Editing a nanobody against a Denitrovibrio PAS domain protein

The target is a PAS domain-containing protein from Denitrovibrio. The site is a largely hydrophobic face of beta strands and the loops around it.

The target sequence, possibly one domain of the protein: MDDVCGAMVQMDLDGRIISWNQSAENILGFKEEEVLGINGVQNIFVNNVGDEDMLDVAKTGEVYYSFESYVRNSNGEMQPVALVTSPISDEEGTVTGVTILISNILLI

The starting binder, a 126-residue nanobody: EVQLLESGGGLVQAGDSLRLSCAASGRTESINFMGWFRQAPGKEREFVAAILWSDGGTYYADSVKGRFTISRDNAKNTVYLQMNSLKPEDTAIYYCAAFNVTITPTTGGGTFSAYWGQGTQVTVSS

Modelled complex:
């Protein structure tokens, strides 16, 4: 039970949001019910120029780190964050989705 | 809990060098990477450099590539930022950060925690 540890979002390989924890609500302002099933890549995780598609990196099985990414929050603002993108694999090692861990780098 | 202690800031002239240090103490065994962010007056905090503990891989913001070098001393749990060819635009409070990342690949569960130092001022006069 670990719901105070930074934001955690899960998506399938089509980019549909399948999980959105309380810290993601706190940091980004969307409630889970507002975002489940929405395409996260198109609406929330809009990559900056030069970033690779996070789903393409996840499909290779590699963990991806970004320290200067931006995500769209519930106010429509591009919010600077640190991201860790990790593939979700089944027992056979096949990638089935992606976890995105988000740290808010803006200290208030 | 991790505590970070920065040092090495100061006032220098354009073209000079400075070396920042950040020593980590406390529960440091779970740190995955350490790095530096900076905040200039009236601006948001921005990434400068980071080093991954597992393989020593380094990451740099484009604005500092070729001028800044991050390095580590694992025996002391310390990272260094060597800042060469300093410019007035580098003037900022520099914050050390340490990050703990845990990931469970089969469930996708994980944590991403950040620890911050209090910052050290770097001022570069023209």
């Amino acid at each position: 039970m670990d719901d105070v540890c930074g934001a955690m979002v899960q998506m399938d390989l089509d980019g549909r949001i399948i999980s959105w924890n309380q810290s993601a609500e706190n940091i980004l302002g969307f409630k889970e019910e507002e975002v489940l099933g929405i395409n996260g890549v198109q609406n929330i995780f809009v990559n900056n120029v030069g970033d690779e598609d996070m789903l393409d990196v996840a499909k290779t099985g590699e963990v991806y780190y970004s320290f200067e990414s931006y995500v769209r929050n519930s106010n429509g603002e591009m919010q600077p964050v640190a991201l860790v993108t990790s593939p979700i694999s089944d027992e056979e090692g096949t990638v089935t989705g992606v976890t995105i861990l988000i740290s808010n780098i803006l200290l208030i | 809990e991790v505590q970070l202690l920065e040092s090495g800031g100061g006032l220098v002239q354009a073209g000079d060098s400075l070396r920042l240090s950040c020593a980590a103490s406390g529960r440091t065994e779970s740190i995955n990477f350490m790095g530096w962010f900076r905040q200039a007056p009236g601006k948001e905090r921005e990434f400068v450099a980071a080093i991954l503990w597992s393989d020593g891989g380094t990451y740099y913001a484009d604005s500092v590539k070729g001028r800044f070098t991050i390095s580590r001393d694992n025996a002391k749990n310390t990272v260094y930022l060597q800042m060469n060819s300093l410019k007035p635009e580098d003037t900022a409070i520099y914050y050390c950060a340490a990050f703990n990342v845990t990931i469970t690949p089969t469930t996708g569960g994980g944590t991403f925690s950040a620890y911050w130092g209090q910052g050290t001022q770097v001022t570069v006069s023209s």

Every structure and binding outcome here is computed rather than measured. Numbering is sequential along each chain, and residues are the binder's unless marked as the target's. Each candidate is built on and compared with the current lead, the best design so far.

The first candidate has tryptophan in place of Leu52 in CDR2 and, in CDR3, phenylalanine in place of Thr102 and tyrosine in place of Ala114. Leu52 has no steady contact, while the others graze target Leu101 and Ser103 respectively. Does the binder become less sticky? Yes, it is predicted to. Trp52 meets target Tyr65 and Tyr114 rests on target Ser103, but these added contacts do not explain the decline.

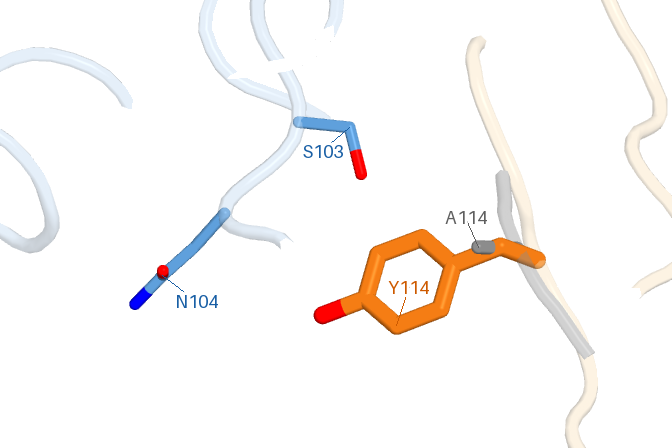
Tyrosine (orange) in place of Ala114 (gray), with target Ser103 and Asn104 (blue). Each close-up shows one of several predicted models, with close polar atoms joined by dashes; the discussion ignores those that don't recur across predictions.

In CDR3, the Gly108 backbone hydrogen-bonds to target Gln10 and Thr99. Does alanine in place of Gly108 gain or lose affinity? It loses predicted affinity. Both bonds vanish, as does the one from Thr107 to target Gln10, suggesting that this stretch of loop loses its footing with nothing to compensate.

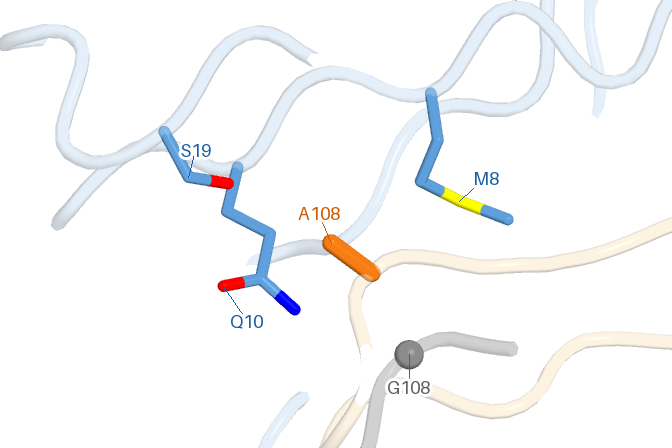
Alanine in place of Gly108 near target Met8 and Gln10, with the old binder laid onto the new pose.

Next come arginine in place of Pro105 and methionine in place of Phe112, both in CDR3. Pro105 shares a backbone hydrogen bond with target Ser89, and Phe112 covers target Ala82 to Val84 and Leu101 to Ser103. Might this candidate bind more poorly? No, it is expected to bind better, and it becomes the current lead.

Arg105 keeps that bond, adds one to the backbone of target Gly61 and leans on target Pro87. Met112 retains much of the hydrophobic patch and pairs backbones with target Gly6, while Ala114 does likewise with target Val4. Flexible methionine may let the loop settle along the target's N-terminus, though neither edit can be credited alone.

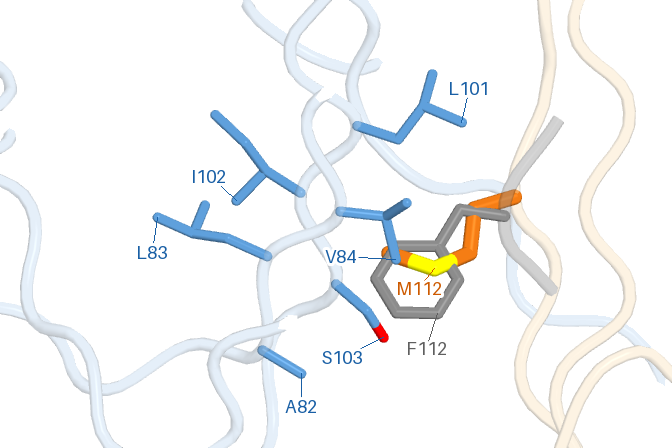
Methionine in place of Phe112, with target Val84, Leu101, Ile102 and Ser103.

Thr102 brushes target Leu101, and the Thr107 backbone bonds to target Gln10. What is the effect of phenylalanine in place of Thr102 and glutamine in place of Thr107? Predicted binding is about the same, so the lead stays. Positions 107 and 108 lose their hydrogen bonds, perhaps offset by a new one from Gly109 to target Thr99.

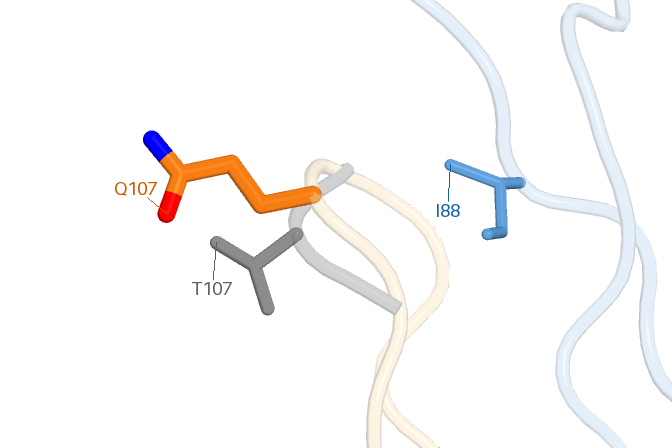
Glutamine in place of Thr107, with target Ile88.

Met112 lies on the hydrophobic patch, Ser113 skims target Asp3 and Val4, and Ala114 bonds to the latter. With leucine in place of Met112, asparagine in place of Ser113 and serine in place of Ala114, is the binder less sticky? No, it is modelled as about equally sticky, and the edits are dropped. Leucine, similarly greasy, covers most of the same patch, and both backbone bonds survive.

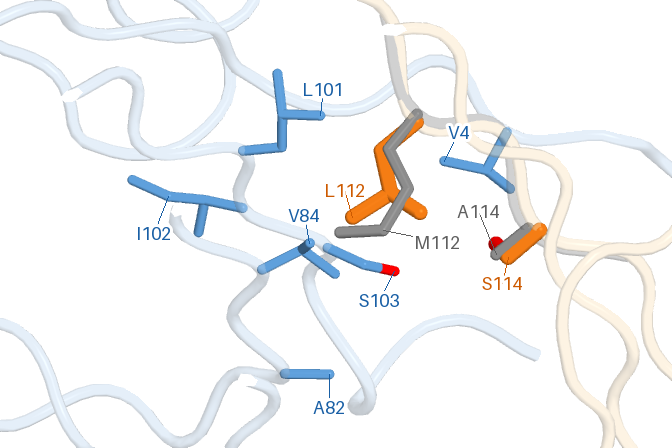
Leucine in place of Met112 and serine in place of Ala114, with target Val4, Val84 and Leu101.

Another candidate has leucine in place of Tyr59, lysine in place of Phe99 and proline in place of Arg105. Tyr59 in CDR2 contacts target Phe67, Phe99 in CDR3 grazes target Ser103, and Arg105 holds target Gly61, Pro87 and Ser89. Is affinity gained or lost? Predicted affinity falls sharply. No reliable pose emerges, so contacts cannot show which edit is responsible.

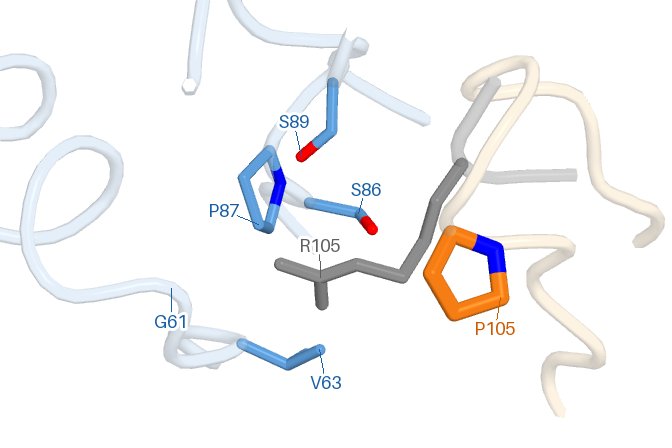
Proline in place of Arg105, with target Gly61, Pro87 and Ser89.

Ser113 only skims target Asp3 and Val4. Might alanine in place of Ser113 weaken binding? No, similar binding is expected, and the lead is unchanged. Ala113 finds no steady partner, and contacts from Ala114 to target Val4 and Tyr115 to target Asp3 lapse. The hydroxyl appears dispensable.

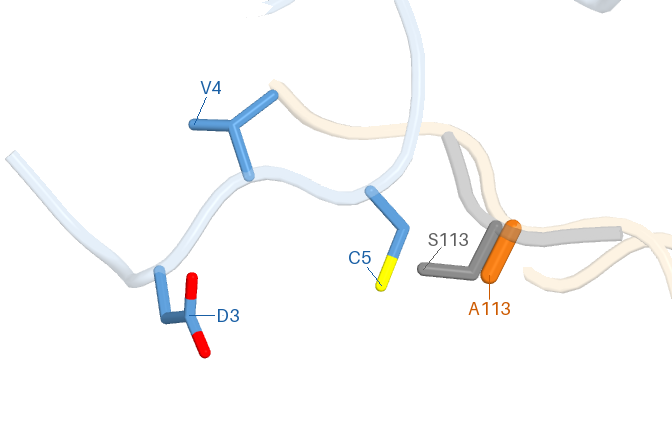
Alanine in place of Ser113, with target Asp3, Val4 and Cys5.

Ile103 in CDR3 sits against target Ser86. What does leucine in place of Ile103 do? Predicted binding suffers. Leucine also reaches target Val63 and Leu101, but Thr107 loses its bond to target Gln10. Isoleucine, branched close to the backbone, may support the loop's shape better.

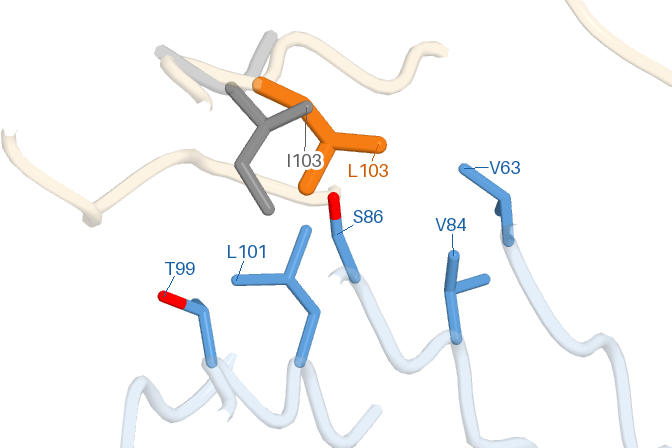
Leucine in place of Ile103, with target Val63, Ser86 and Leu101.

Thr111 in CDR3 lightly touches target Leu101, as Ser113 does target Asp3 and Val4. Do serine in place of Thr111 and asparagine in place of Ser113 make the binder less sticky? No, computed binding is about level, and the lead stands. Both new residues make only glancing contact, which probably explains why.

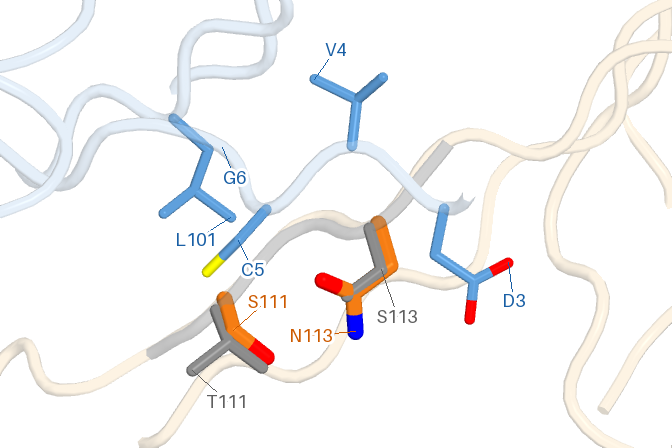
Asparagine in place of Ser113 and serine in place of Thr111, with target Val4, Cys5, Gly6 and Leu101.

Ile103 contacts target Ser86, and Tyr115, at the end of CDR3, contacts target Asp2 and Asp3. Does affinity rise or fall with arginine in place of Ile103 and leucine in place of Tyr115? It is predicted to fall steeply. The binder shifts, neither new residue packs firmly, and Arg105 loses its hold. A charge may be unwelcome on this greasy face, though losing the aromatic ring could also matter.

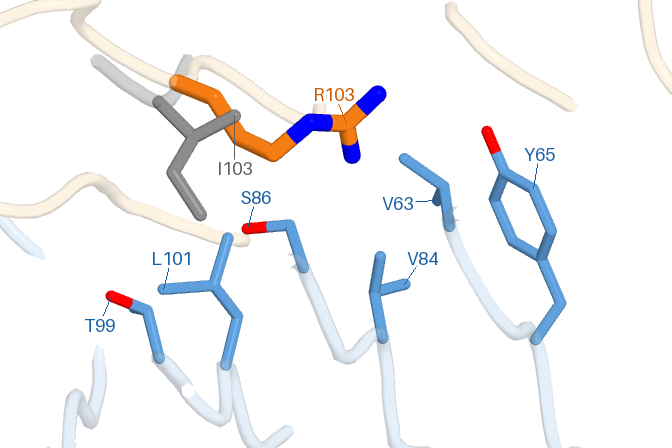
Arginine in place of Ile103, with target Val63, Val84, Ser86 and Leu101.

Now take threonine in place of Arg105, phenylalanine in place of Met112 and serine in place of Ala114. Between them, the old residues bond to target Gly61, Ser89, Gly6 and Val4. Might binding be poorer? Yes, poorer binding is expected. Phe112 packs broadly and Ser114 bonds to target Ser103, but the four earlier bonds disappear, a likely cause.

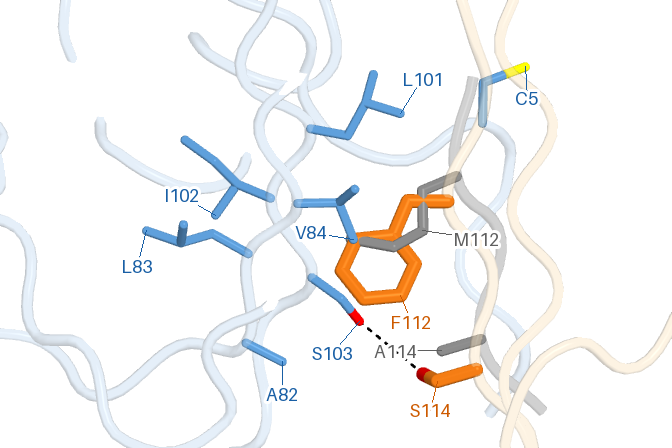
Phenylalanine in place of Met112 and serine in place of Ala114, with target Val84, Leu101 and Ser103.

Gly108 bonds to target Gln10 and Thr99, Ser113 skims target Asp3 and Val4, and Ala114 pairs with that valine's backbone. What is the effect of valine in place of Gly108, alanine in place of Ser113 and serine in place of Ala114? Predicted binding improves, making this the current lead.

Val108 gives up glycine's bonds, but Ala113 and Tyr115 close around target Val4, Ser114 bonds to target Ser103, and Ile103 reaches target Val63. These gains may supply the compensation that Ala108 lacked. Ala113 alone was neutral, and no single edit can take the credit.

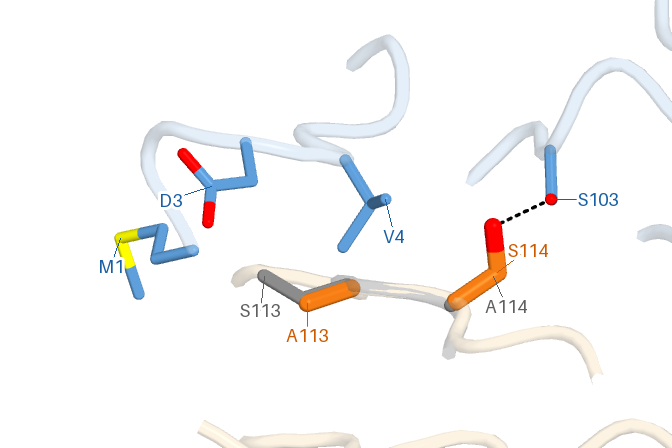
Serine in place of Ala114 and alanine in place of Ser113, with target Asp3, Val4 and Ser103.

Ala50 in CDR2 nestles against target Phe67, and Val101 in CDR3 against target Val84. Is the binder less sticky with tryptophan in place of Ala50 and proline in place of Val101? Yes, it is predicted to be far less sticky. There is no trustworthy pose to inspect, but tryptophan may crowd the interface, or proline may distort the loop.

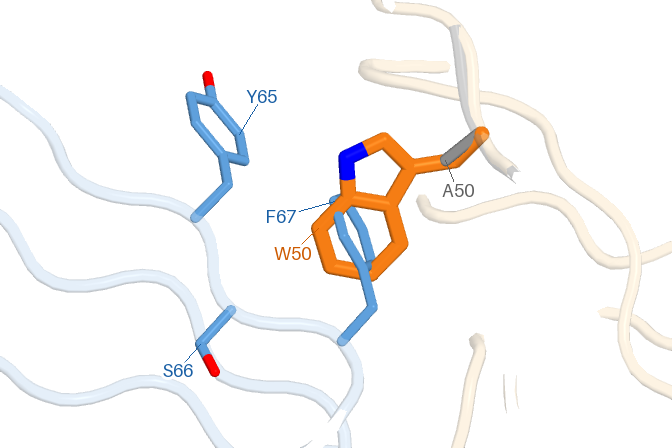
Tryptophan in place of Ala50, laid onto the earlier design's pose near target Tyr65 and Phe67.

Asn32 in CDR1 just reaches target Tyr65. Does serine in place of Asn32 gain or lose affinity? It gains predicted affinity and joins the current lead. Ser32 has no steady contact, while Ile103 trades target Val63 for target Thr99 and Leu101. The benefit may be indirect, since local contacts do not explain it.

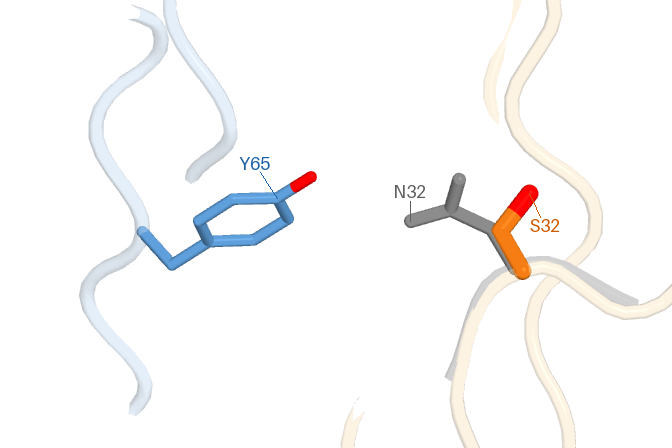
Serine in place of Asn32, with target Tyr65.

Phe33 in CDR1 lies against target Tyr65, Phe67 and Val84. Phe99 grazes target Ser103, and Gly109 brushes target Met8, Gln10 and Thr99. Might arginine in place of Phe33, isoleucine in place of Phe99 and aspartate in place of Gly109 weaken binding? Yes, much poorer binding is expected. No dependable pose results. Putting a charge into the aromatic cluster is a plausible cause, but it is not tested alone.

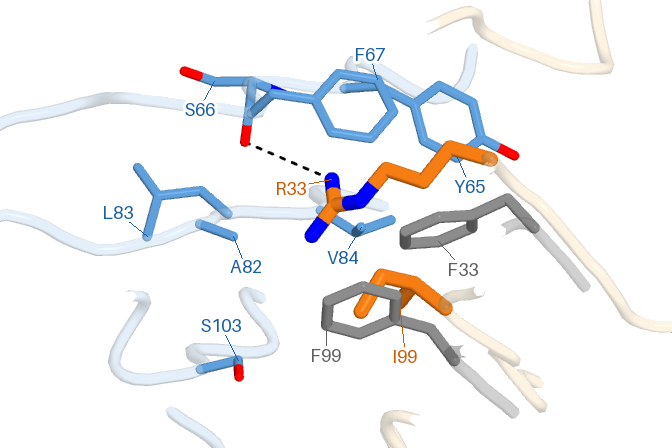
Arginine in place of Phe33 and isoleucine in place of Phe99, with target Tyr65, Phe67, Val84 and Ser103.

Val108 skims target Met8 and Gln10, Ala113 rests on target Val4, and Ser114 now pairs backbones with target Asp3. What follows from isoleucine in place of Val108, tyrosine in place of Ala113 and phenylalanine in place of Ser114? Modelled binding suffers greatly. Tyr113 meets target Cys5 and Phe114 meets target Ser103, but Phe33, Leu52 and Ile103 each lose a contact. The added bulk may pry the surfaces apart.

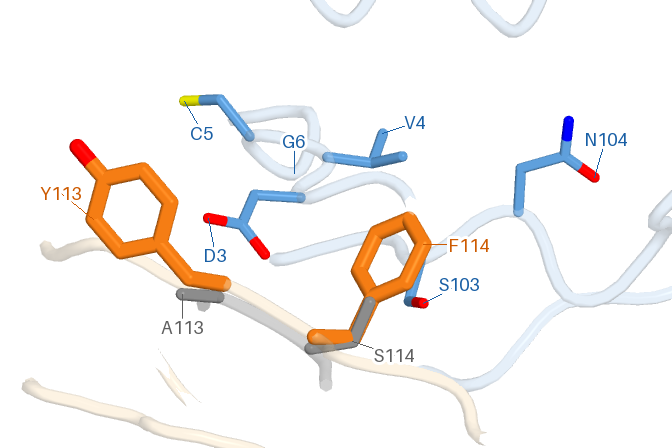
Phenylalanine in place of Ser114 and tyrosine in place of Ala113, with target Val4, Cys5 and Ser103.

Thr107 hydrogen-bonds to target Gln10. Does serine in place of Thr107 make the binder less sticky? No, it is predicted to be about as sticky, and the lead stays. The bond persists, presumably because it comes from the backbone.

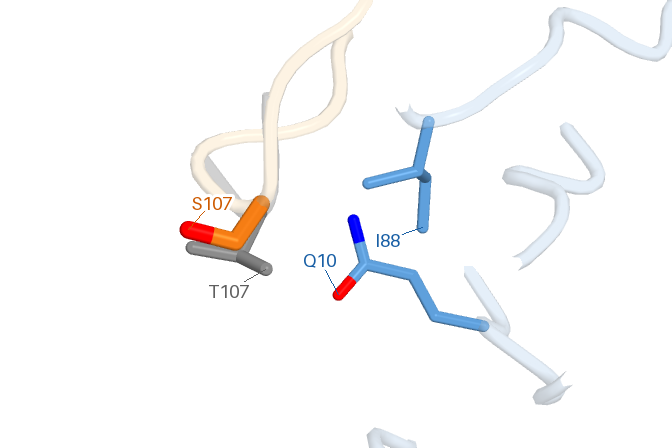
Serine in place of Thr107, with target Gln10 and Ile88.

The best design overall carries Ser32, Arg105, Val108, Met112, Ala113 and Ser114. It is predicted to bind far better than the start, with a confidently modelled interface.

Its sequence: EVQLLESGGGLVQAGDSLRLSCAASGRTESISFMGWFRQAPGKEREFVAAILWSDGGTYYADSVKGRFTISRDNAKNTVYLQMNSLKPEDTAIYYCAAFNVTITRTTVGGTMASYWGQGTQVTVSS

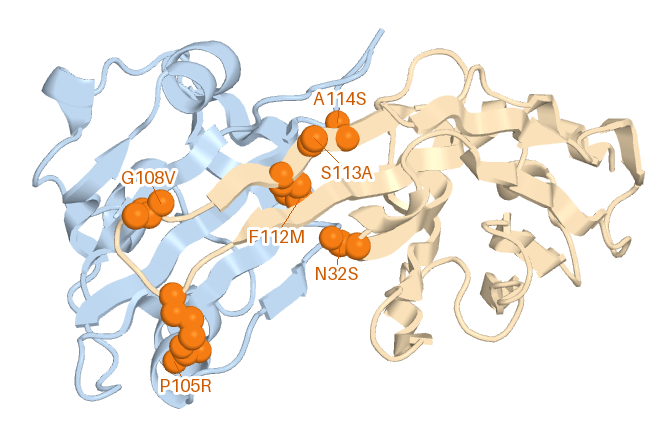
The final complex, with the target pale blue, the binder pale orange and the changed side chains as orange spheres.

The predictions favor a hydrophobic center, with aromatic Phe33, Phe47 and Tyr59 and small Ala50 around target Phe67, and Val101, Ile103 and Met112 across the strands. Position 103 prefers isoleucine to leucine, while 112 seems to accept methionine or leucine. Framework Phe37 and Trp116 cover target Ile105, though neither is varied.

Around that center, they favor arginine at 105 reaching the target's backbone, threonine or serine at 107, serine at 32, and small residues at 113 and 114 beside the target's N-terminus. They discourage alanine alone at 108 and, on the evidence of combined edits only, charge at 33 or 103, proline at 101, and large rings at 50, 113 or 114.